# Mutations in a minibinder against a DinB-like protein

The starting design, a helical minibinder of 76 residues, had no reliably predicted position on its target, a bacterial DinB-like domain-containing protein. Nothing was assayed: all structures and effects on binding were computed.

Target sequence: MRHIQKPIVGEYPAYSHIYMDLMGDDGKVLEHLWSNFLKIREFVYSLPEEKLKYRYAKDKWTIKEILVHLIDDERIFAYRALRYARKDNTPLHGFDQDKYAKFSGANERSLESIFEEYEFVRKSTIALFKYLPEESFERSGKGIDYDGSIINKRTVRGLAYHIAGHELRHFNIIKERYVK

Starting sequence: SRKEKRREAKKIAREAFAAEGGSSELRKRLREDDDDDDFDFDDAIKELREAEKGNFSPIDPAEILDYALKKIFGLK

A model of the two together, with the target as the first chain:
Amino acid sequence: MRHIQKPIVGEYPAYSHIYMDLMGDDGKVLEHLWSNFLKIREFVYSLPEEKLKYRYAKDKWTIKEILVHLIDDERIFAYRALRYARKDNTPLHGFDQDKYAKFSGANERSLESIFEEYEFVRKSTIALFKYLPEESFERSGKGIDYDGSIINKRTVRGLAYHIAGHELRHFNIIKERYVK
Amino acid sequence: SRKEKRREAKKIAREAFAAEGGSSELRKRLREDDDDDDFDFDDAIKELREAEKGNFSPIDPAEILDYALKKIFGLK
């Protein structure tokens, strides 16, 4: 698939270093997005049913809530990537991830329904980045915190790599804390 | 300068809390004047760990802040 250069310092907020450092420097983020989706799906399907709603501490998300959170995050970051790629300079809101997980109904969904949605969103995300004009990847925009303050400047390729690194961080946490 | 580093660190903390959660009170303190020389990042990290009891996400905002500060300022 298309080569997308890893973003350089300044193309993403500094707090995202923990996500960016999980990503290789091969420009193959679209291939990684697809192969990592397949790895996550295979791994989660291998788990006993009782692990899917396990919480390692009071009030922490279940695996199902994490998966729906990954889908929500990807939708929102891909939406921001689209708007910035189109030179839309409107500052864009993030989302309250705790509220979204609380009202998602994730724990009442089958894995099949969750991974069906995840696959659709992933394919949409890959298609978006695959076919953007090359000059779009350096375009950037700003986020708005829930209090109206302007935060988080990211380029389009910074958003693409955040989606990939963020899900890898959650995948590592699932392996480290939810599976014994 | 030392003031510039402190201002940059507060910006990193604000962005991490906006993205990954954190207490309303700590977020308010982080939005205060960037020239606040009395701001203590060790206390902020400690408060983040206390607030983690109320955070549903397994991603620890204090870990994210500490990682970013170490990467930018070369700390180990």

Each trial mutated the working design, meaning the best binder so far, and was judged against it.

## Trial 1: methionine in place of Glu15 and Ser57

Neither Glu15, in the binder's first helix, nor Ser57, in a loop, had assignable contacts. The two methionines tended to worsen predicted binding and were discarded. No dependable pose emerged to explain why.

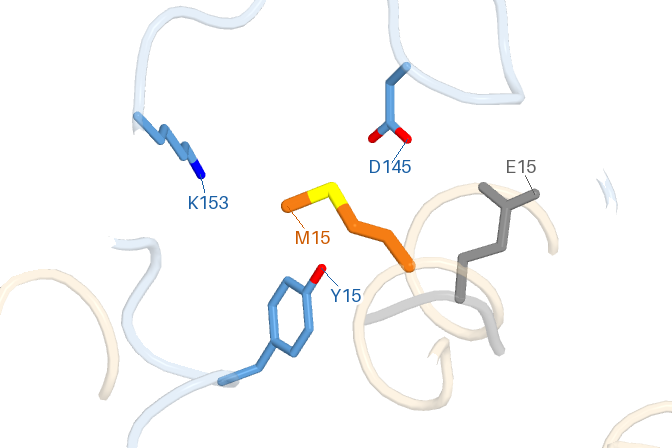
Methionine (orange) in place of Glu15 (gray, superimposed), with target Tyr15, Asp145 and Lys153 (blue). The close-ups each come from a single predicted structure, whose polar contacts are dashed; the discussion ignores those that don't recur across predictions.

## Trial 2: aspartate in place of Glu15

This mutation shortened the side chain while keeping its charge. It hurt predicted binding and was dropped, with the binder's placement still uncertain.

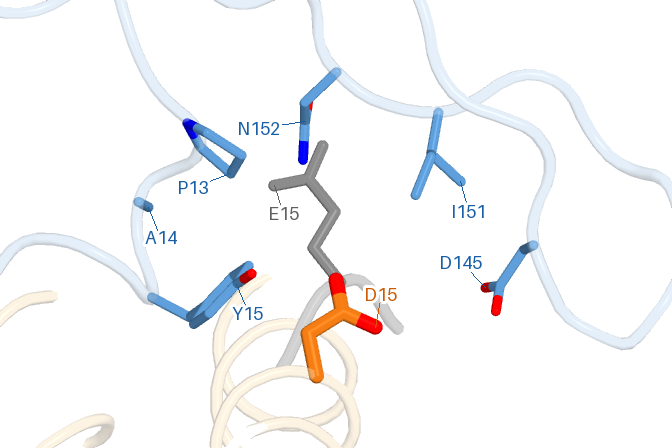
Aspartate in place of Glu15, with target Tyr15, Ile151 and Asn152.

## Trial 3: leucine in place of Pro58

Leucine removed a backbone constraint from the binder's loop. The mutant was predicted to bind worse and was rejected, again without a trustworthy pose.

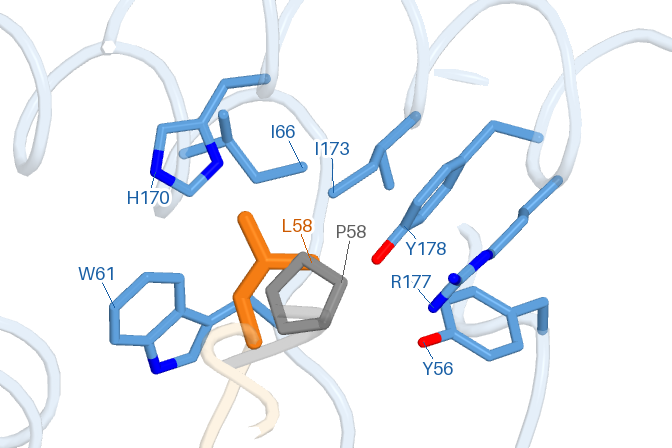
Leucine in place of Pro58, with target Tyr56, Trp61 and His170.

## Trial 4: alanine in place of Ser57, phenylalanine in place of Tyr67

The loop and fourth helix each lost a hydroxyl group. The result was a looser predicted binder, whose contacts remained unresolved, and it was set aside.

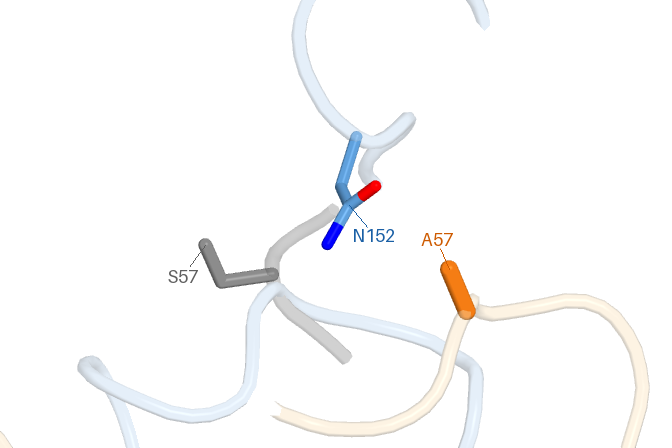
Alanine in place of Ser57, superimposed, with target Asn152.

## Trial 5: aspartate in place of Ile12 and Tyr67, glycine in place of Ala68

These mutations put acids into the first and fourth helices, and glycine into the fourth. They weakened modelled binding and were abandoned. No interface could be assigned, although both residue types can destabilize helices.

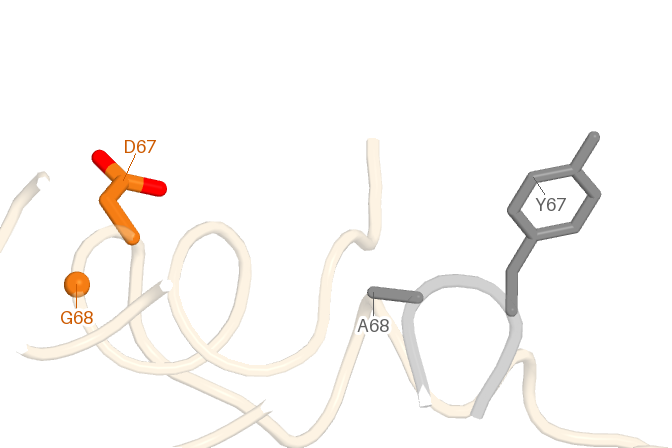
Aspartate and glycine in place of Tyr67 and Ala68, superimposed.

## Trial 6: phenylalanine in place of Tyr67

Here only the fourth-helix hydroxyl was removed. The change hurt predicted binding, left the pose unsettled and was not kept.

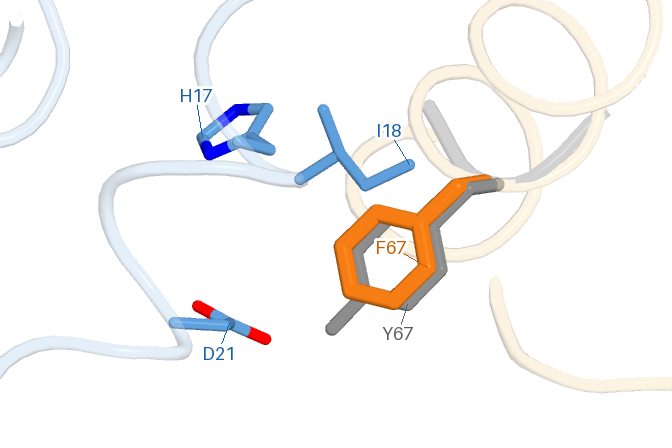
Phenylalanine in place of Tyr67, with target His17, Ile18 and Asp21.

## Trial 7: serine in place of Ile72

A hydrophobic residue in the fourth helix became small and polar. This made computed binding worse, and isoleucine stayed. No reliable contacts accounted for the loss.

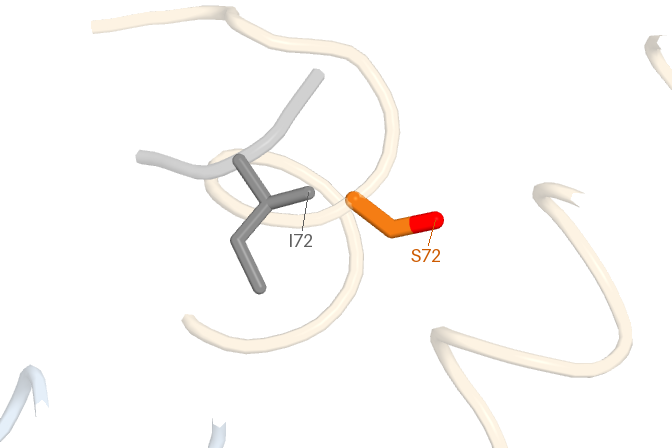
Serine in place of Ile72, superimposed.

## Trial 8: tyrosine in place of Ser57, arginine in place of Ala68

Bulky side chains replaced small ones in the loop and fourth helix. The mutant was expected to bind more loosely and was discarded, its position still undetermined.

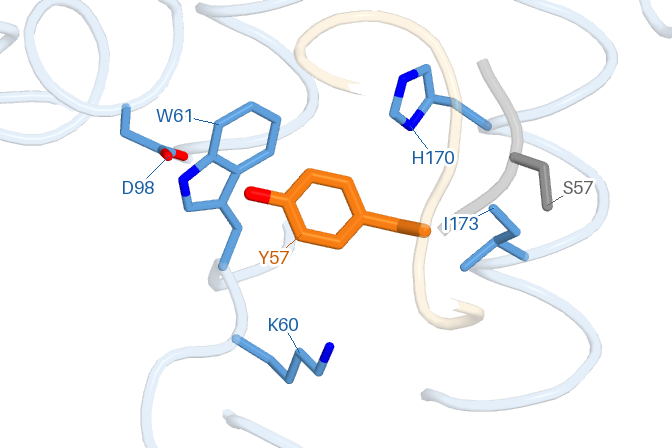
Tyrosine in place of Ser57, superimposed, with target Lys60, Trp61 and Asp98.

## Trial 9: phenylalanine in place of Ala18, methionine in place of Pro58, asparagine in place of Ile64

These mutations spanned the first helix, loop and fourth helix. Together they tended to worsen predicted binding, gave no credible pose and were dropped.

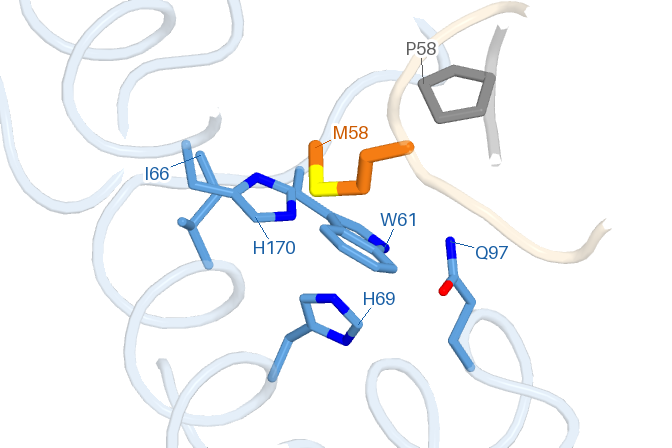
Methionine in place of Pro58, superimposed, with target Trp61, Ile66 and His170.

## Trial 10: arginine in place of Ala18, glutamate in place of Pro58

The first helix gained a positive charge and the loop a negative one. The pair hurt modelled binding and was rejected, with no defined interface to interpret.

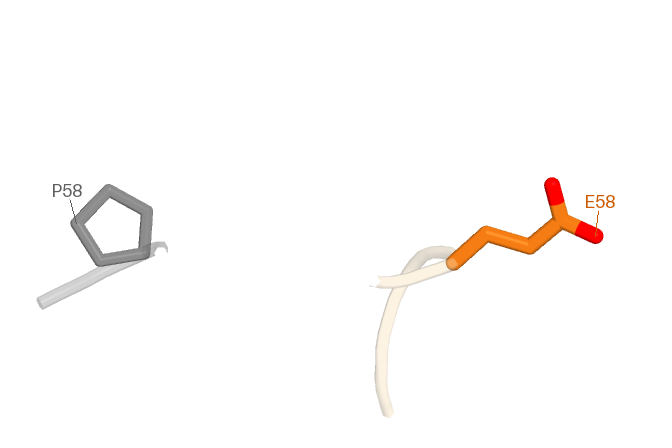
Glutamate in place of Pro58, superimposed.

## Trial 11: tryptophan in place of Glu15, isoleucine in place of Glu20, glycine in place of Ser57

Two first-helix acids became hydrophobic, and the loop lost a side chain. The mutant was predicted to bind worse and could not be placed with confidence. The starting sequence remained the working design.

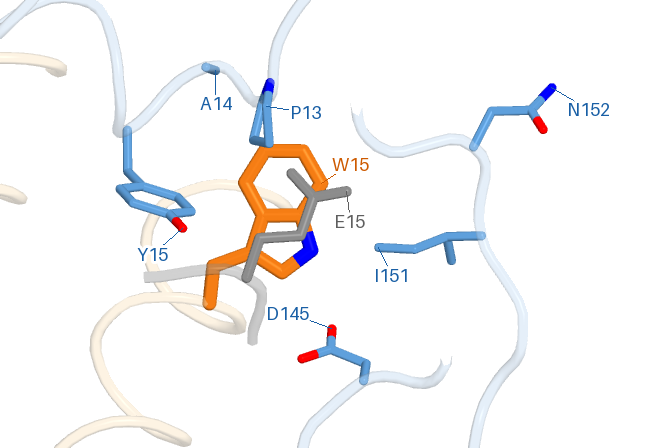
Tryptophan in place of Glu15, with target Pro13, Tyr15 and Ile151.

## Trial 12: phenylalanine in place of Ala16 and Tyr67, aspartate in place of Ala19

The two first-helix alanines and fourth-helix tyrosine had no established partners. The resulting binder was predicted to be tighter and became the working design.

A confident pose now appeared. Binder Asp19 formed salt bridges with target Arg80 and Arg154, hydrogen bonds with Tyr15 and Asn152, and a backbone pairing with Phe95. Binder Phe16 rested against target Tyr15, and binder Phe67 against target His17, Ile18 and Asp21. An acid meeting two arginines plausibly anchored the helix, but its contribution was not isolated. Phenylalanine in place of Tyr67 had been unfavourable alone, suggesting that the gain needed at least one first-helix mutation.

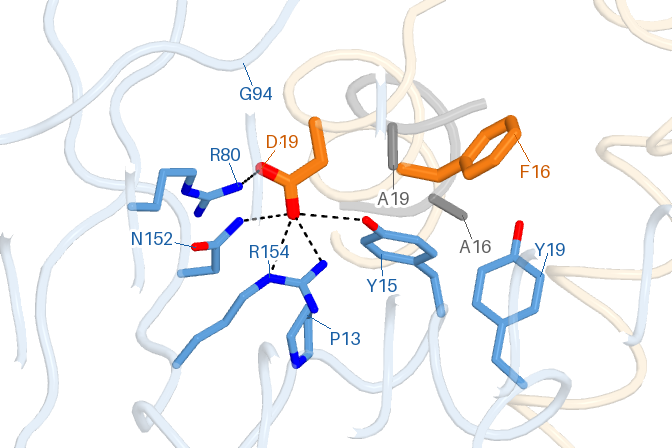
Aspartate and phenylalanine in place of Ala19 and Ala16, with target Tyr15, Arg80 and Arg154.

## Trial 13: glutamate in place of Ile12

Ile12, in the first helix, lay against target Ala14 and Tyr15. Glutamate greatly worsened predicted binding and was discarded. The pose became uncertain again, probably because a charge was poorly tolerated at this nonpolar contact.

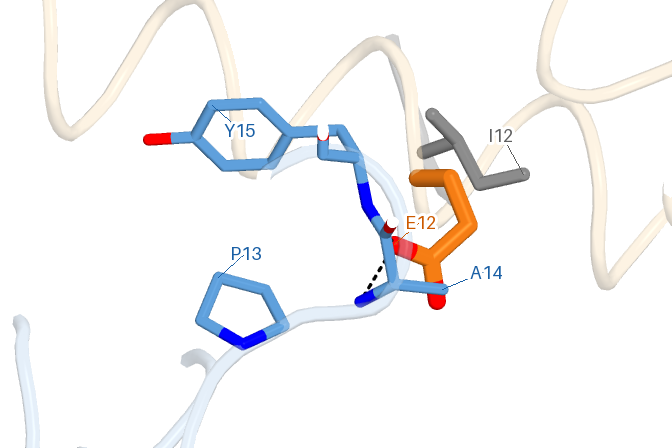
Glutamate in place of Ile12, with target Pro13, Ala14 and Tyr15.

## Trial 14: methionine in place of Ser57

Loop residue Ser57 touched target Trp61 and made backbone hydrogen bonds to target Lys60 and Asp98. The change was roughly neutral for predicted binding, so serine stayed.

Methionine preserved those contacts and reached target Gln97. Elsewhere, binder Glu15 gained contacts while others disappeared, including the salt bridge from binder Glu63 to target Arg169. Gains and losses may have cancelled.

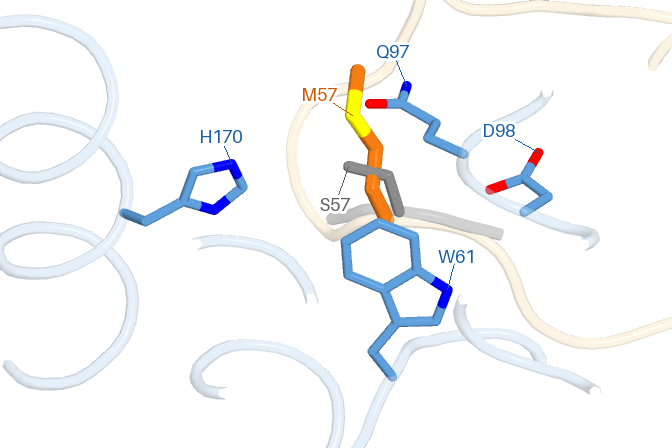
Methionine in place of Ser57, with target Trp61, Gln97 and Asp98.

## Trial 15: tyrosine in place of Glu20, lysine in place of Gly54

Glu20, in the first helix, hydrogen-bonded to target Tyr15, Tyr19 and His162 but sat near the like charge of Asp73. Binder Gly54, in the third helix, grazed target Asp59. The pair made modelled binding better and was carried forward.

Binder Tyr20 nestled among target Tyr15, His69, Phe77, Phe95 and Gln97, hydrogen-bonding to Asp73 and His162. Binder Lys54 found no consistent partner. Filling an aromatic pocket while relieving repulsion seemed the likelier explanation, although neither mutation was tested alone.

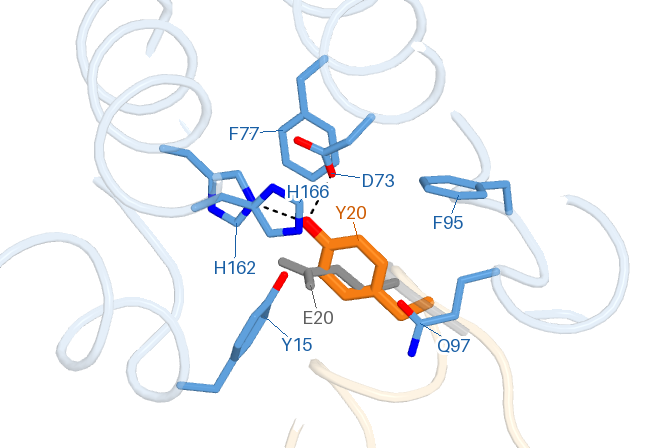
Tyrosine in place of Glu20, with target Asp73, Phe77, Phe95 and His162.

## Trial 16: glycine in place of Asn55

Loop residue Asn55 made a backbone hydrogen bond to target Lys60. The glycine variant was a tighter predicted binder and was adopted. The same bond persisted, so the contacts did not explain the gain.

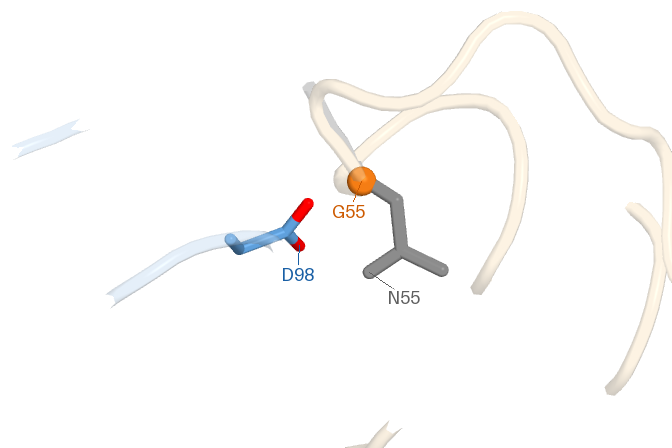
Glycine in place of Asn55, with target Asp98.

## Trial 17: glutamine in place of Lys11, serine in place of Gly55, glycine in place of Phe56

First-helix Lys11 had no lasting contact, while Gly55 made its backbone bond to target Lys60. Binder Phe56 leaned on target Asp59, Trp61 and Asp98, with backbone bonds to the latter two. Together the mutations improved predicted binding, and all were retained.

Binder Ser55 added a hydrogen bond to target Asp98, and binder Gln11 brushed target Ile151. The backbone bonds survived the loss of the aromatic ring. Elsewhere, binder Ile59 and Ile64 gained packing against target Arg169 and Ile18, respectively, while binder Arg14 lost its salt bridge to target Asp145. A less bulky loop may have settled more comfortably, but no single mutation could be credited.

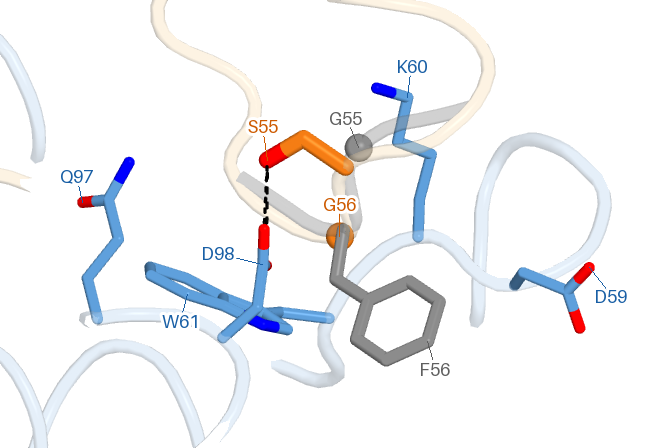
Glycine and serine in place of Phe56 and Gly55, with target Lys60, Trp61 and Asp98.

## Trial 18: tyrosine in place of Lys71

Lys71, in the fourth helix, touched target His17 and formed a salt bridge with target Asp21. The change hurt predicted binding, and lysine was kept.

Tyrosine hydrogen-bonded to target His17 but forfeited the salt bridge. Binder Glu63 and Phe67 also lost packing against target Ile18 and Asp21, respectively. The new bond apparently could not repay these losses.

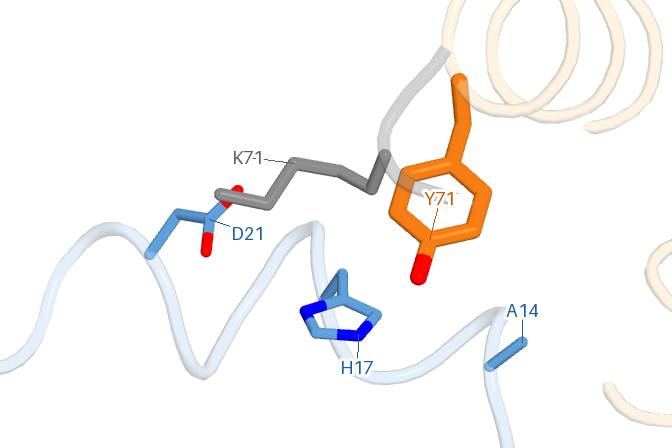
Tyrosine in place of Lys71, with target Ala14, His17 and Asp21.

## The resulting design and the target's preferences

The best design came from trial 17 and was predicted to bind far better than the start, with a confident interface. It carried Gln11, Phe16, Asp19, Tyr20, Lys54, Ser55, Gly56 and Phe67.

Final sequence: SRKEKRREAKQIAREFFADYGGSSELRKRLREDDDDDDFDFDDAIKELREAEKKSGSPIDPAEILDFALKKIFGLK

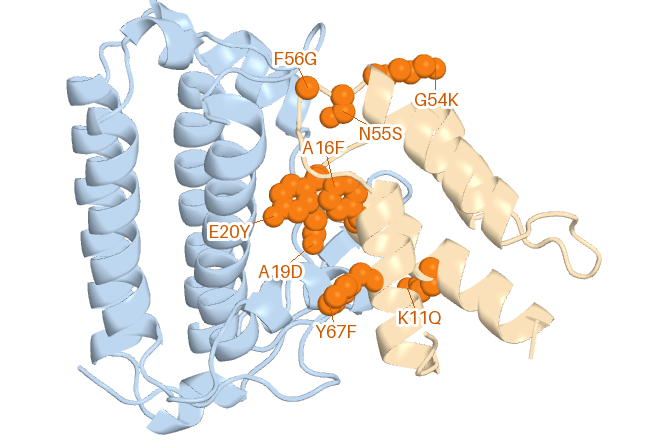
The final complex, with the target pale blue, the binder pale orange and mutated side chains as orange spheres.

The predictions favoured a first helix with hydrophobic residues at positions 12 and 16 against target Tyr15, an acid at 19 for target Arg80 and Arg154, and a hydrogen-bonding aromatic at 20 for the pocket around target Asp73 and His162. In the loop, they favoured small residues at 55 and 56, bonding through the backbone to target Lys60, Trp61 and Asp98, with proline retained at 58 against target Trp61 and His170. The fourth helix offered an aromatic at 67 to target His17 and Ile18, and a positive charge at 71 to target Asp21.

The models argued against an acid at binder position 12, against sacrificing the salt bridge at 71 and, less directly, against a negative charge at 20 beside target Asp73.